# Mutating a nanobody against a Didymella rabiei metal ion binding protein

The target, possibly a single domain of this protein: MDDMDSLSETEIGELRAADNQYVLLLIDVHTHMFSEFLMYRGSQMVGRKDMRGRLHDAVKHHTDKLDPSVSATCRVVVRGYYDIEALAEPMRDRVPRFAATLSAMDPYFDFTYVLGEAAVEQKIVDLYSAVTKDENCKHILLAA

The starting nanobody: EVQLVESGGGLVQAGGSLRLSCVASGISFSIIEMAWYRQPPGNERDWVATIILRQTTYADSVKGRFTVSRDNAKNTLYLQMNSLEPEDTATYYCWDNANKIWGQGTLVTVSS

In silico complex, binder last:
Amino acid sequence: MDDMDSLSETEIGELRAADNQYVLLLIDVHTHMFSEFLMYRGSQMVGRKDMRGRLHDAVKHHTDKLDPSVSATCRVVVRGYYDIEALAEPMRDRVPRFAATLSAMDPYFDFTYVLGEAAVEQKIVDLYSAVTKDENCKHILLAA
Amino acid sequence: EVQLVESGGGLVQAGGSLRLSCVASGISFSIIEMAWYRQPPGNERDWVATIILRQTTYADSVKGRFTVSRDNAKNTLYLQMNSLEPEDTATYYCWDNANKIWGQGTLVTVSS
């Protein structure tokens, strides 16, 4: 019998849940909060800290204020959505490049285009509704 | 510390109107799902309305009379209550479903 047999099913479940905890950041890329600073400045900076690190820092800072009990090793999951036809220059060029860069650098970050402004909102609502009852998802944040 | 603070409650005559506010403080991000609940004196807390982004739903008892809205720049959720009736008398609470946070409540009394 392995060493886990000495633990109750409840204790095992708690250990596994702690290993998989995350905070979800949902982004409507069209909002000023995210697109003006992180996307523009991040594409001009060298190193992961300037793009990925800023997102991690912002989420961790907010989560620490929101709920100090969240583990310091809790993962940050980022899902961003945009309507590529609604973007104006220079963002029509910058947003897809930024999205590809972040998605390549971090397996928990993914940015996806959709067609239509209502589709961005509906995609965010759909994902929120799917994960809101996931006990491993400690908080869901919105950049809008 | 993140807090939700309701305000705008008070005494109003039947048929009147009142606007409640729920301000989220200590946050750097918008709250995706917010709801209003109410607790009549001596009764259970009842759901009133929910807003997810801009999509709203209402309890049957308040449809057409109450309107929920939000101002993300101010981190504020609103409940506009029109055509108030004595049975609307309750303590009204806002609820952040994504982060499991209740406000402390604001009392609304509707006199006949």

The site spans the target's strands around Leu25 and from His139 to Ala143, with helices carrying His62 and Leu66 in one stretch and Glu121 to Thr132 in another. Numbering is sequential along each chain, without an antibody scheme. All structures and outcomes here are computed, not measured. Each step mutates the working design, the best binder so far.

## Serine 30 to phenylalanine, alanine 98 to leucine

How does mutating serine 30 to phenylalanine and alanine 98 to leucine look for binding? Very poor; predicted binding deteriorates sharply. In CDR1, Ser30 makes a backbone hydrogen bond with the target's Leu142, while Ala98 in CDR3 rests against the target's Tyr128. The mutant cannot be placed reliably. Crowding is plausible, though either mutation could be responsible, and both are dropped.

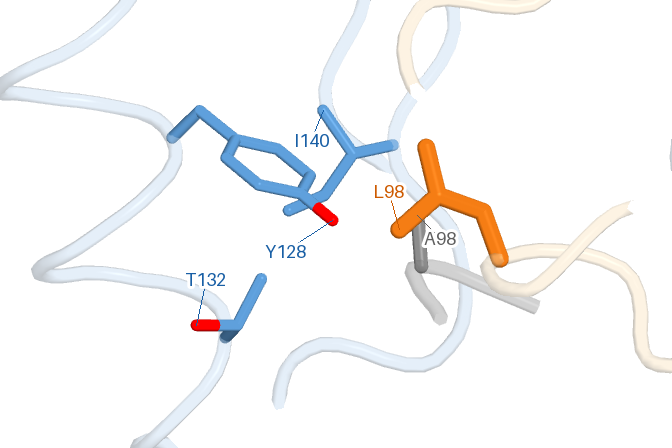
Alanine 98 to leucine near the target's Tyr128, Thr132 and Ile140, with the old side chain gray, the new one orange and target residues blue. Throughout, dashed lines are the polar contacts of just the one model drawn; only those that persist from model to model count as bonds in the text.

## Serine 28 to threonine, isoleucine 32 to valine

Would serine 28 to threonine with isoleucine 32 to valine tighten or loosen the grip? Tighten it, the prediction says. Thr28 keeps the backbone hydrogen bond to the target's His62 and now packs against it too. Val32 retains the target's Tyr128 and Leu142 and adds Ile140, while the binder's Gly26 gains a backbone hydrogen bond to the target's Lys65. CDR1 seems to settle more snugly. The credit cannot be divided, and both mutations enter the working design.

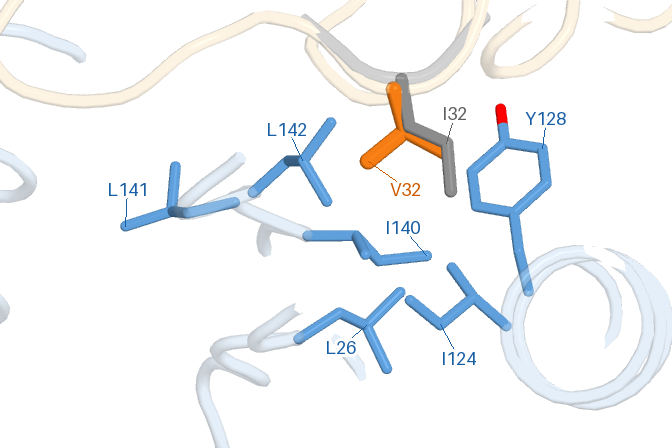
Isoleucine 32 to valine, with the target's Tyr128, Ile140 and Leu142.

## Phenylalanine 29 to alanine

Where does phenylalanine 29 to alanine land relative to the working design? Far below it in predicted binding. The CDR1 ring sits among the target's Leu25, Ala58, Val59, His62, Leu141, Leu142 and Ala143. With alanine, no convincing complex emerges, probably because a methyl group leaves this mostly hydrophobic pocket empty. Phe29 stays.

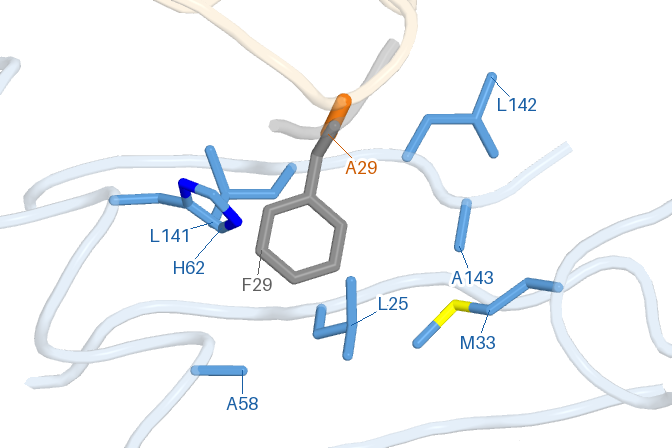
Phenylalanine 29 to alanine, with the target's Leu25, His62 and Leu141.

## Valine 32 to leucine

Does valine 32 to leucine undermine what the working design does well? Yes, binding is predicted to weaken. Val32 nestles against the target's Tyr128, Ile140 and Leu142, whereas the leucine variant's placement is uncertain. Valine and the original isoleucine both branch next to the backbone and leucine branches farther out, so shape may matter as well as hydrophobicity. Valine is retained.

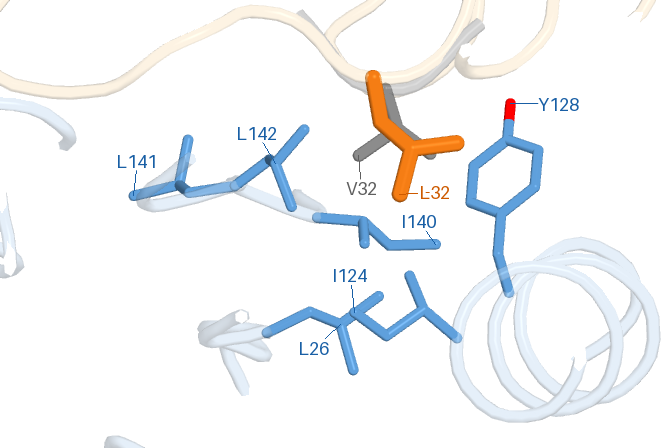
Valine 32 to leucine beside the target's Tyr128, Ile140 and Leu142.

## Asparagine 99 to glutamine

Up, down or flat: how does asparagine 99 to glutamine affect predicted binding? Steeply down. Asn99 in CDR3 lies against the target's Leu66 and hydrogen bonds to its His139. Glutamine gives no dependable binding arrangement. It offers the same amide one carbon farther out, which suggests that reach is critical here. The mutation is discarded.

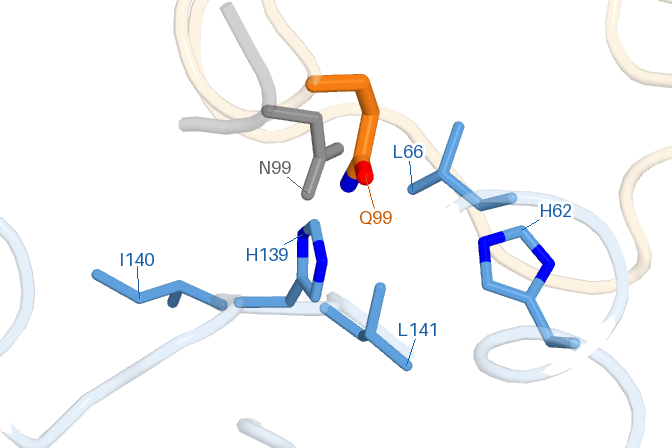
Asparagine 99 to glutamine near the target's Leu66 and His139.

## Isoleucine 27 to phenylalanine, phenylalanine 29 to valine

What is the outlook for isoleucine 27 to phenylalanine with phenylalanine 29 to valine? Poor; computed binding declines. Ile27 leans on the target's His62, and Phe29 fills the neighboring pocket. The mutant's position is unresolved. A ring elsewhere in CDR1 apparently cannot replace the buried one, although the separate effects are unknown. Neither mutation is kept.

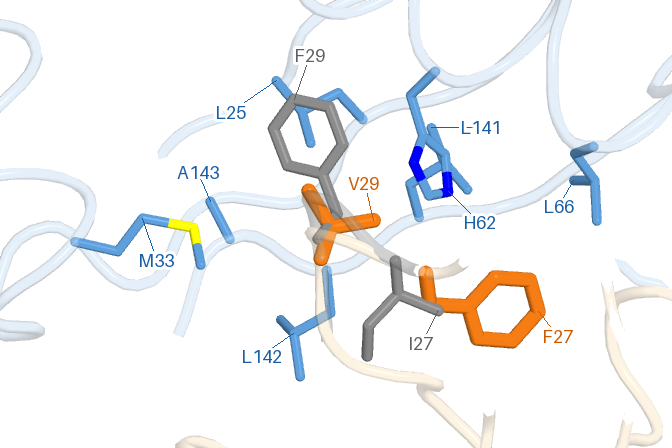
Phenylalanine 29 to valine and isoleucine 27 to phenylalanine, with the target's Leu25, His62 and Leu66.

## Asparagine 99 to lysine

Would asparagine 99 to lysine tighten or loosen the modelled grip? Loosen it greatly. A long, positively charged chain replaces the short amide that meets the target's Leu66 and His139, and no trustworthy complex results. Since neutral glutamine also fares badly, length may be the shared problem. Asn99 remains.

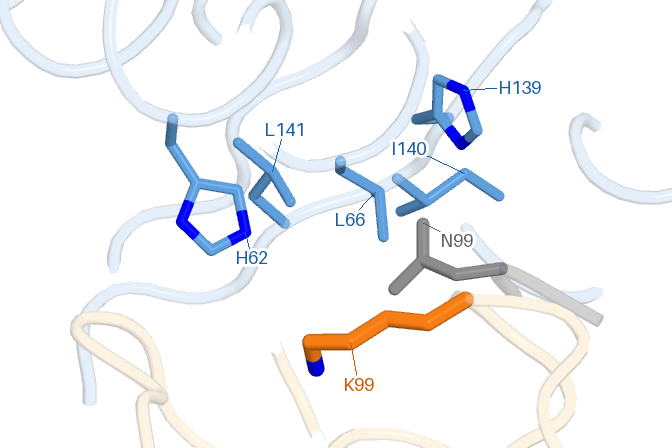
Asparagine 99 to lysine, with the target's Leu66, His139 and Leu141.

## Valine 32 to alanine, isoleucine 52 to glutamate

Where does valine 32 to alanine with isoleucine 52 to glutamate rank against the working design? Far below it, by prediction. Both original residues touch the target's Tyr128, and Ile52 in CDR2 also covers its Val125. The mutant finds no clear seat. Lost packing and a charge against a nonpolar surface could each contribute, and both mutations are left behind.

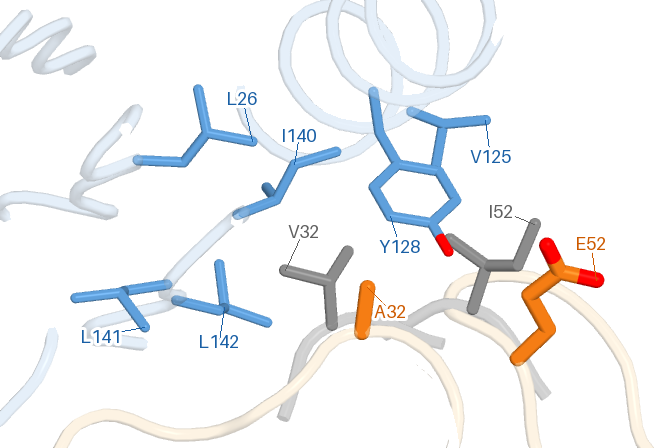
Valine 32 to alanine and isoleucine 52 to glutamate around the target's Val125, Tyr128 and Leu142.

## Alanine 98 to glycine

Does alanine 98 to glycine undermine the working design? No, it builds on it, with a large predicted gain. Ala98 only packs against the target's Tyr128. Gly98 hydrogen bonds to that residue through its backbone and also pairs with the backbone of the target's Ile140. Losing the methyl group likely lets CDR3 come closer, or bend as needed, to meet the strand. Gly98 is carried forward.

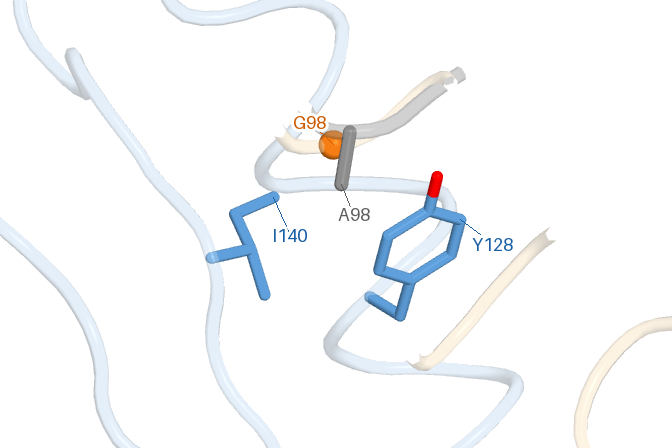
Alanine 98 to glycine beside the target's Tyr128 and Ile140.

## Asparagine 97 to histidine

Does asparagine 97 to histidine send predicted binding up, down or nowhere? Down. Asn97 in CDR3 hydrogen bonds to the target's Tyr128, whereas histidine loses that bond and rests on the target's Thr132. The new packing seems a poor exchange for a well-aimed polar contact, so asparagine stays.

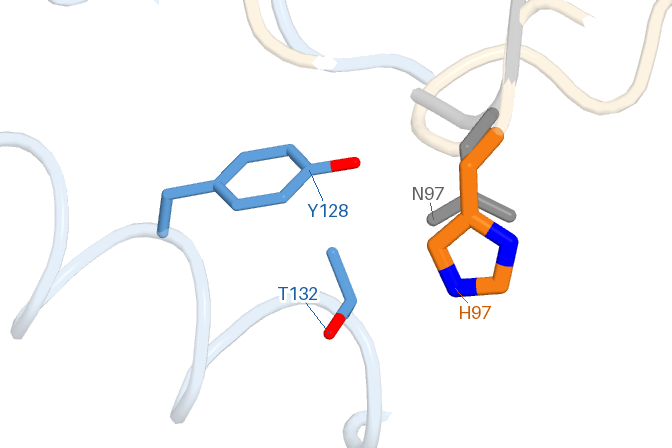
Asparagine 97 to histidine, with the target's Tyr128 and Thr132.

## Phenylalanine 29 to threonine

How does phenylalanine 29 to threonine look for binding? Very poor; the expected loss is large. The ring that bridges the target's Val59 and His62 to its Leu141 and Leu142 is gone, and the complex becomes uncertain. Like alanine and valine, threonine is probably too small, and its hydroxyl is unlikely to suit the pocket. The working design is unchanged.

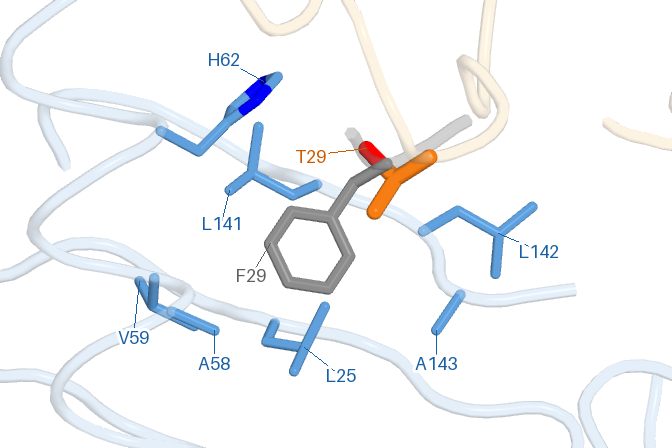
Phenylalanine 29 to threonine among the target's Leu25, Val59, His62 and Leu141.

## Serine 30 to threonine, glycine 98 to tyrosine

Would serine 30 to threonine with glycine 98 to tyrosine tighten or loosen the hold? Loosen it considerably, in the model. Thr30 preserves serine's contacts with the target's Leu142. Tyr98 spreads over the target's Thr132, Lys138, His139 and Ile140 and hydrogen bonds to the backbone of Cys137. However, glycine's backbone bonds vanish, as does the bond from the binder's Asn97 to the target's Tyr128. Tyrosine is the likelier cause, though it is not tested alone. Both mutations are dropped.

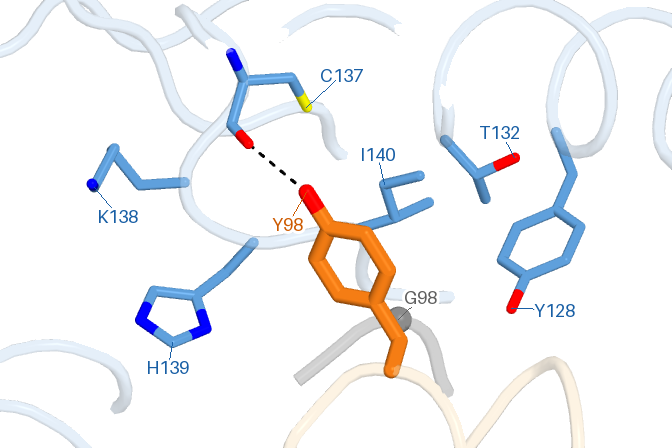
Glycine 98 to tyrosine, with the target's Tyr128, Thr132 and Cys137 to Ile140.

## Glycine 98 to proline

Where does glycine 98 to proline land relative to the working design? Far below it in computed binding. Proline packs against the target's Tyr128 but loses the backbone bonds to that residue and Ile140. Its ring restricts the loop and removes the backbone NH, either of which could explain the drop. Glycine is retained.

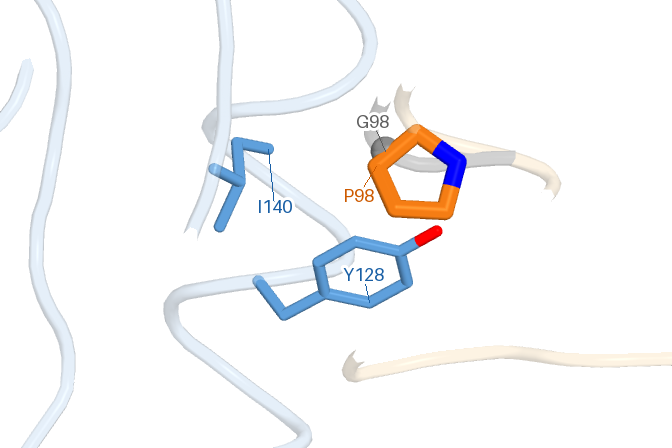
Glycine 98 to proline near the target's Tyr128 and Ile140.

## Isoleucine 101 to leucine

Does isoleucine 101 to leucine undercut the working design? No, it is predicted to improve binding. Ile101 in CDR3 packs against the target's Leu66, while leucine only grazes it, so the contacts do not explain the gain. Leu101 joins the working design.

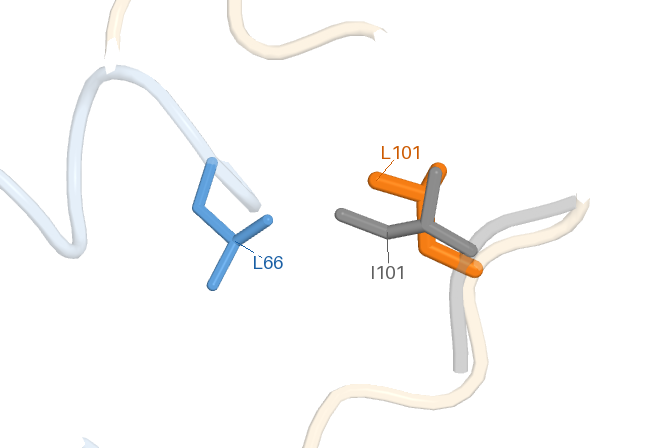
Isoleucine 101 to leucine beside the target's Leu66.

## Glycine 98 to alanine

Up, down or flat: what does glycine 98 to alanine do to predicted binding? Sharply down. Alanine touches the target's Tyr128 and Ile140, but the backbone hydrogen bonds to both disappear. This reversal mirrors the earlier gain and suggests that even a methyl group is too much. Gly98 stays.

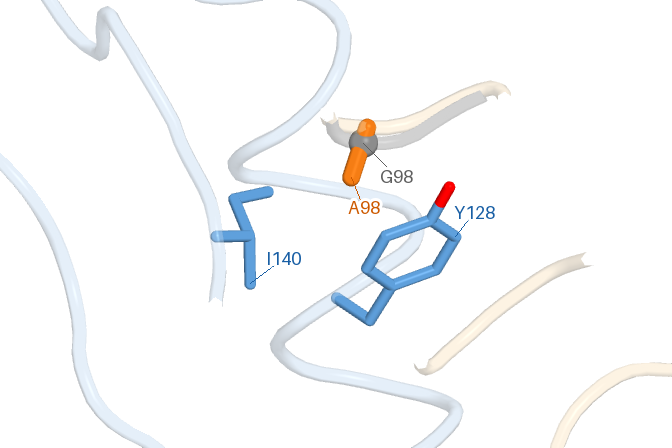
Glycine 98 to alanine, with the target's Tyr128 and Ile140.

## The resulting design

The best design carries Thr28, Val32, Gly98 and Leu101. It has a confidently modelled interface and is predicted to bind far better than the starting nanobody.

Its sequence: EVQLVESGGGLVQAGGSLRLSCVASGITFSIVEMAWYRQPPGNERDWVATIILRQTTYADSVKGRFTVSRDNAKNTLYLQMNSLEPEDTATYYCWDNGNKLWGQGTLVTVSS

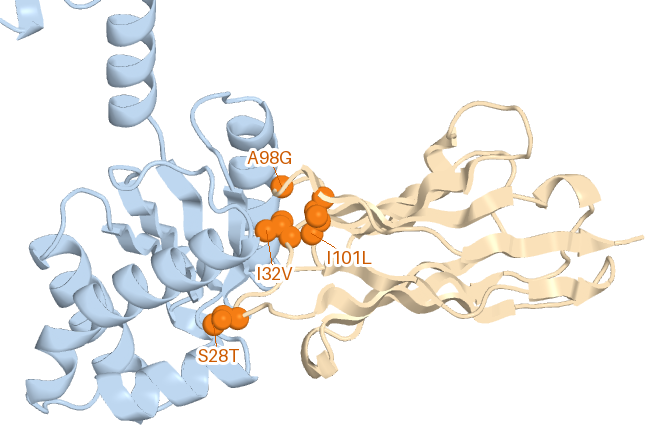
The whole final complex, with the target pale blue, the binder pale orange and side chains that differ from the start as orange spheres.

## What does this target want from a binder?

The predictions favor phenylalanine at binder position 29, filling the pocket between the target's His62 helix and its strands. They also favor backbone pairing from binder Ser30 to target Leu142 and from binder Gly98 to target Ile140. On either side of that glycine, the short amides of Asn97 and Asn99 are preferred, reaching the target's Tyr128 and His139 respectively.

Threonine at binder position 28 and valine at 32 are favored as a pair, and leucine at 101 for unclear reasons. In CDR2, Ile52 and Leu53 cover the target's Val125, and Arg54 forms a salt bridge with its Glu121, though none of these is tested alone.

The predictions argue against small side chains at binder position 29, leucine at 32, histidine at 97, longer side chains at 99, and replacing glycine at 98, where added packing never makes up for the lost backbone hydrogen bonds.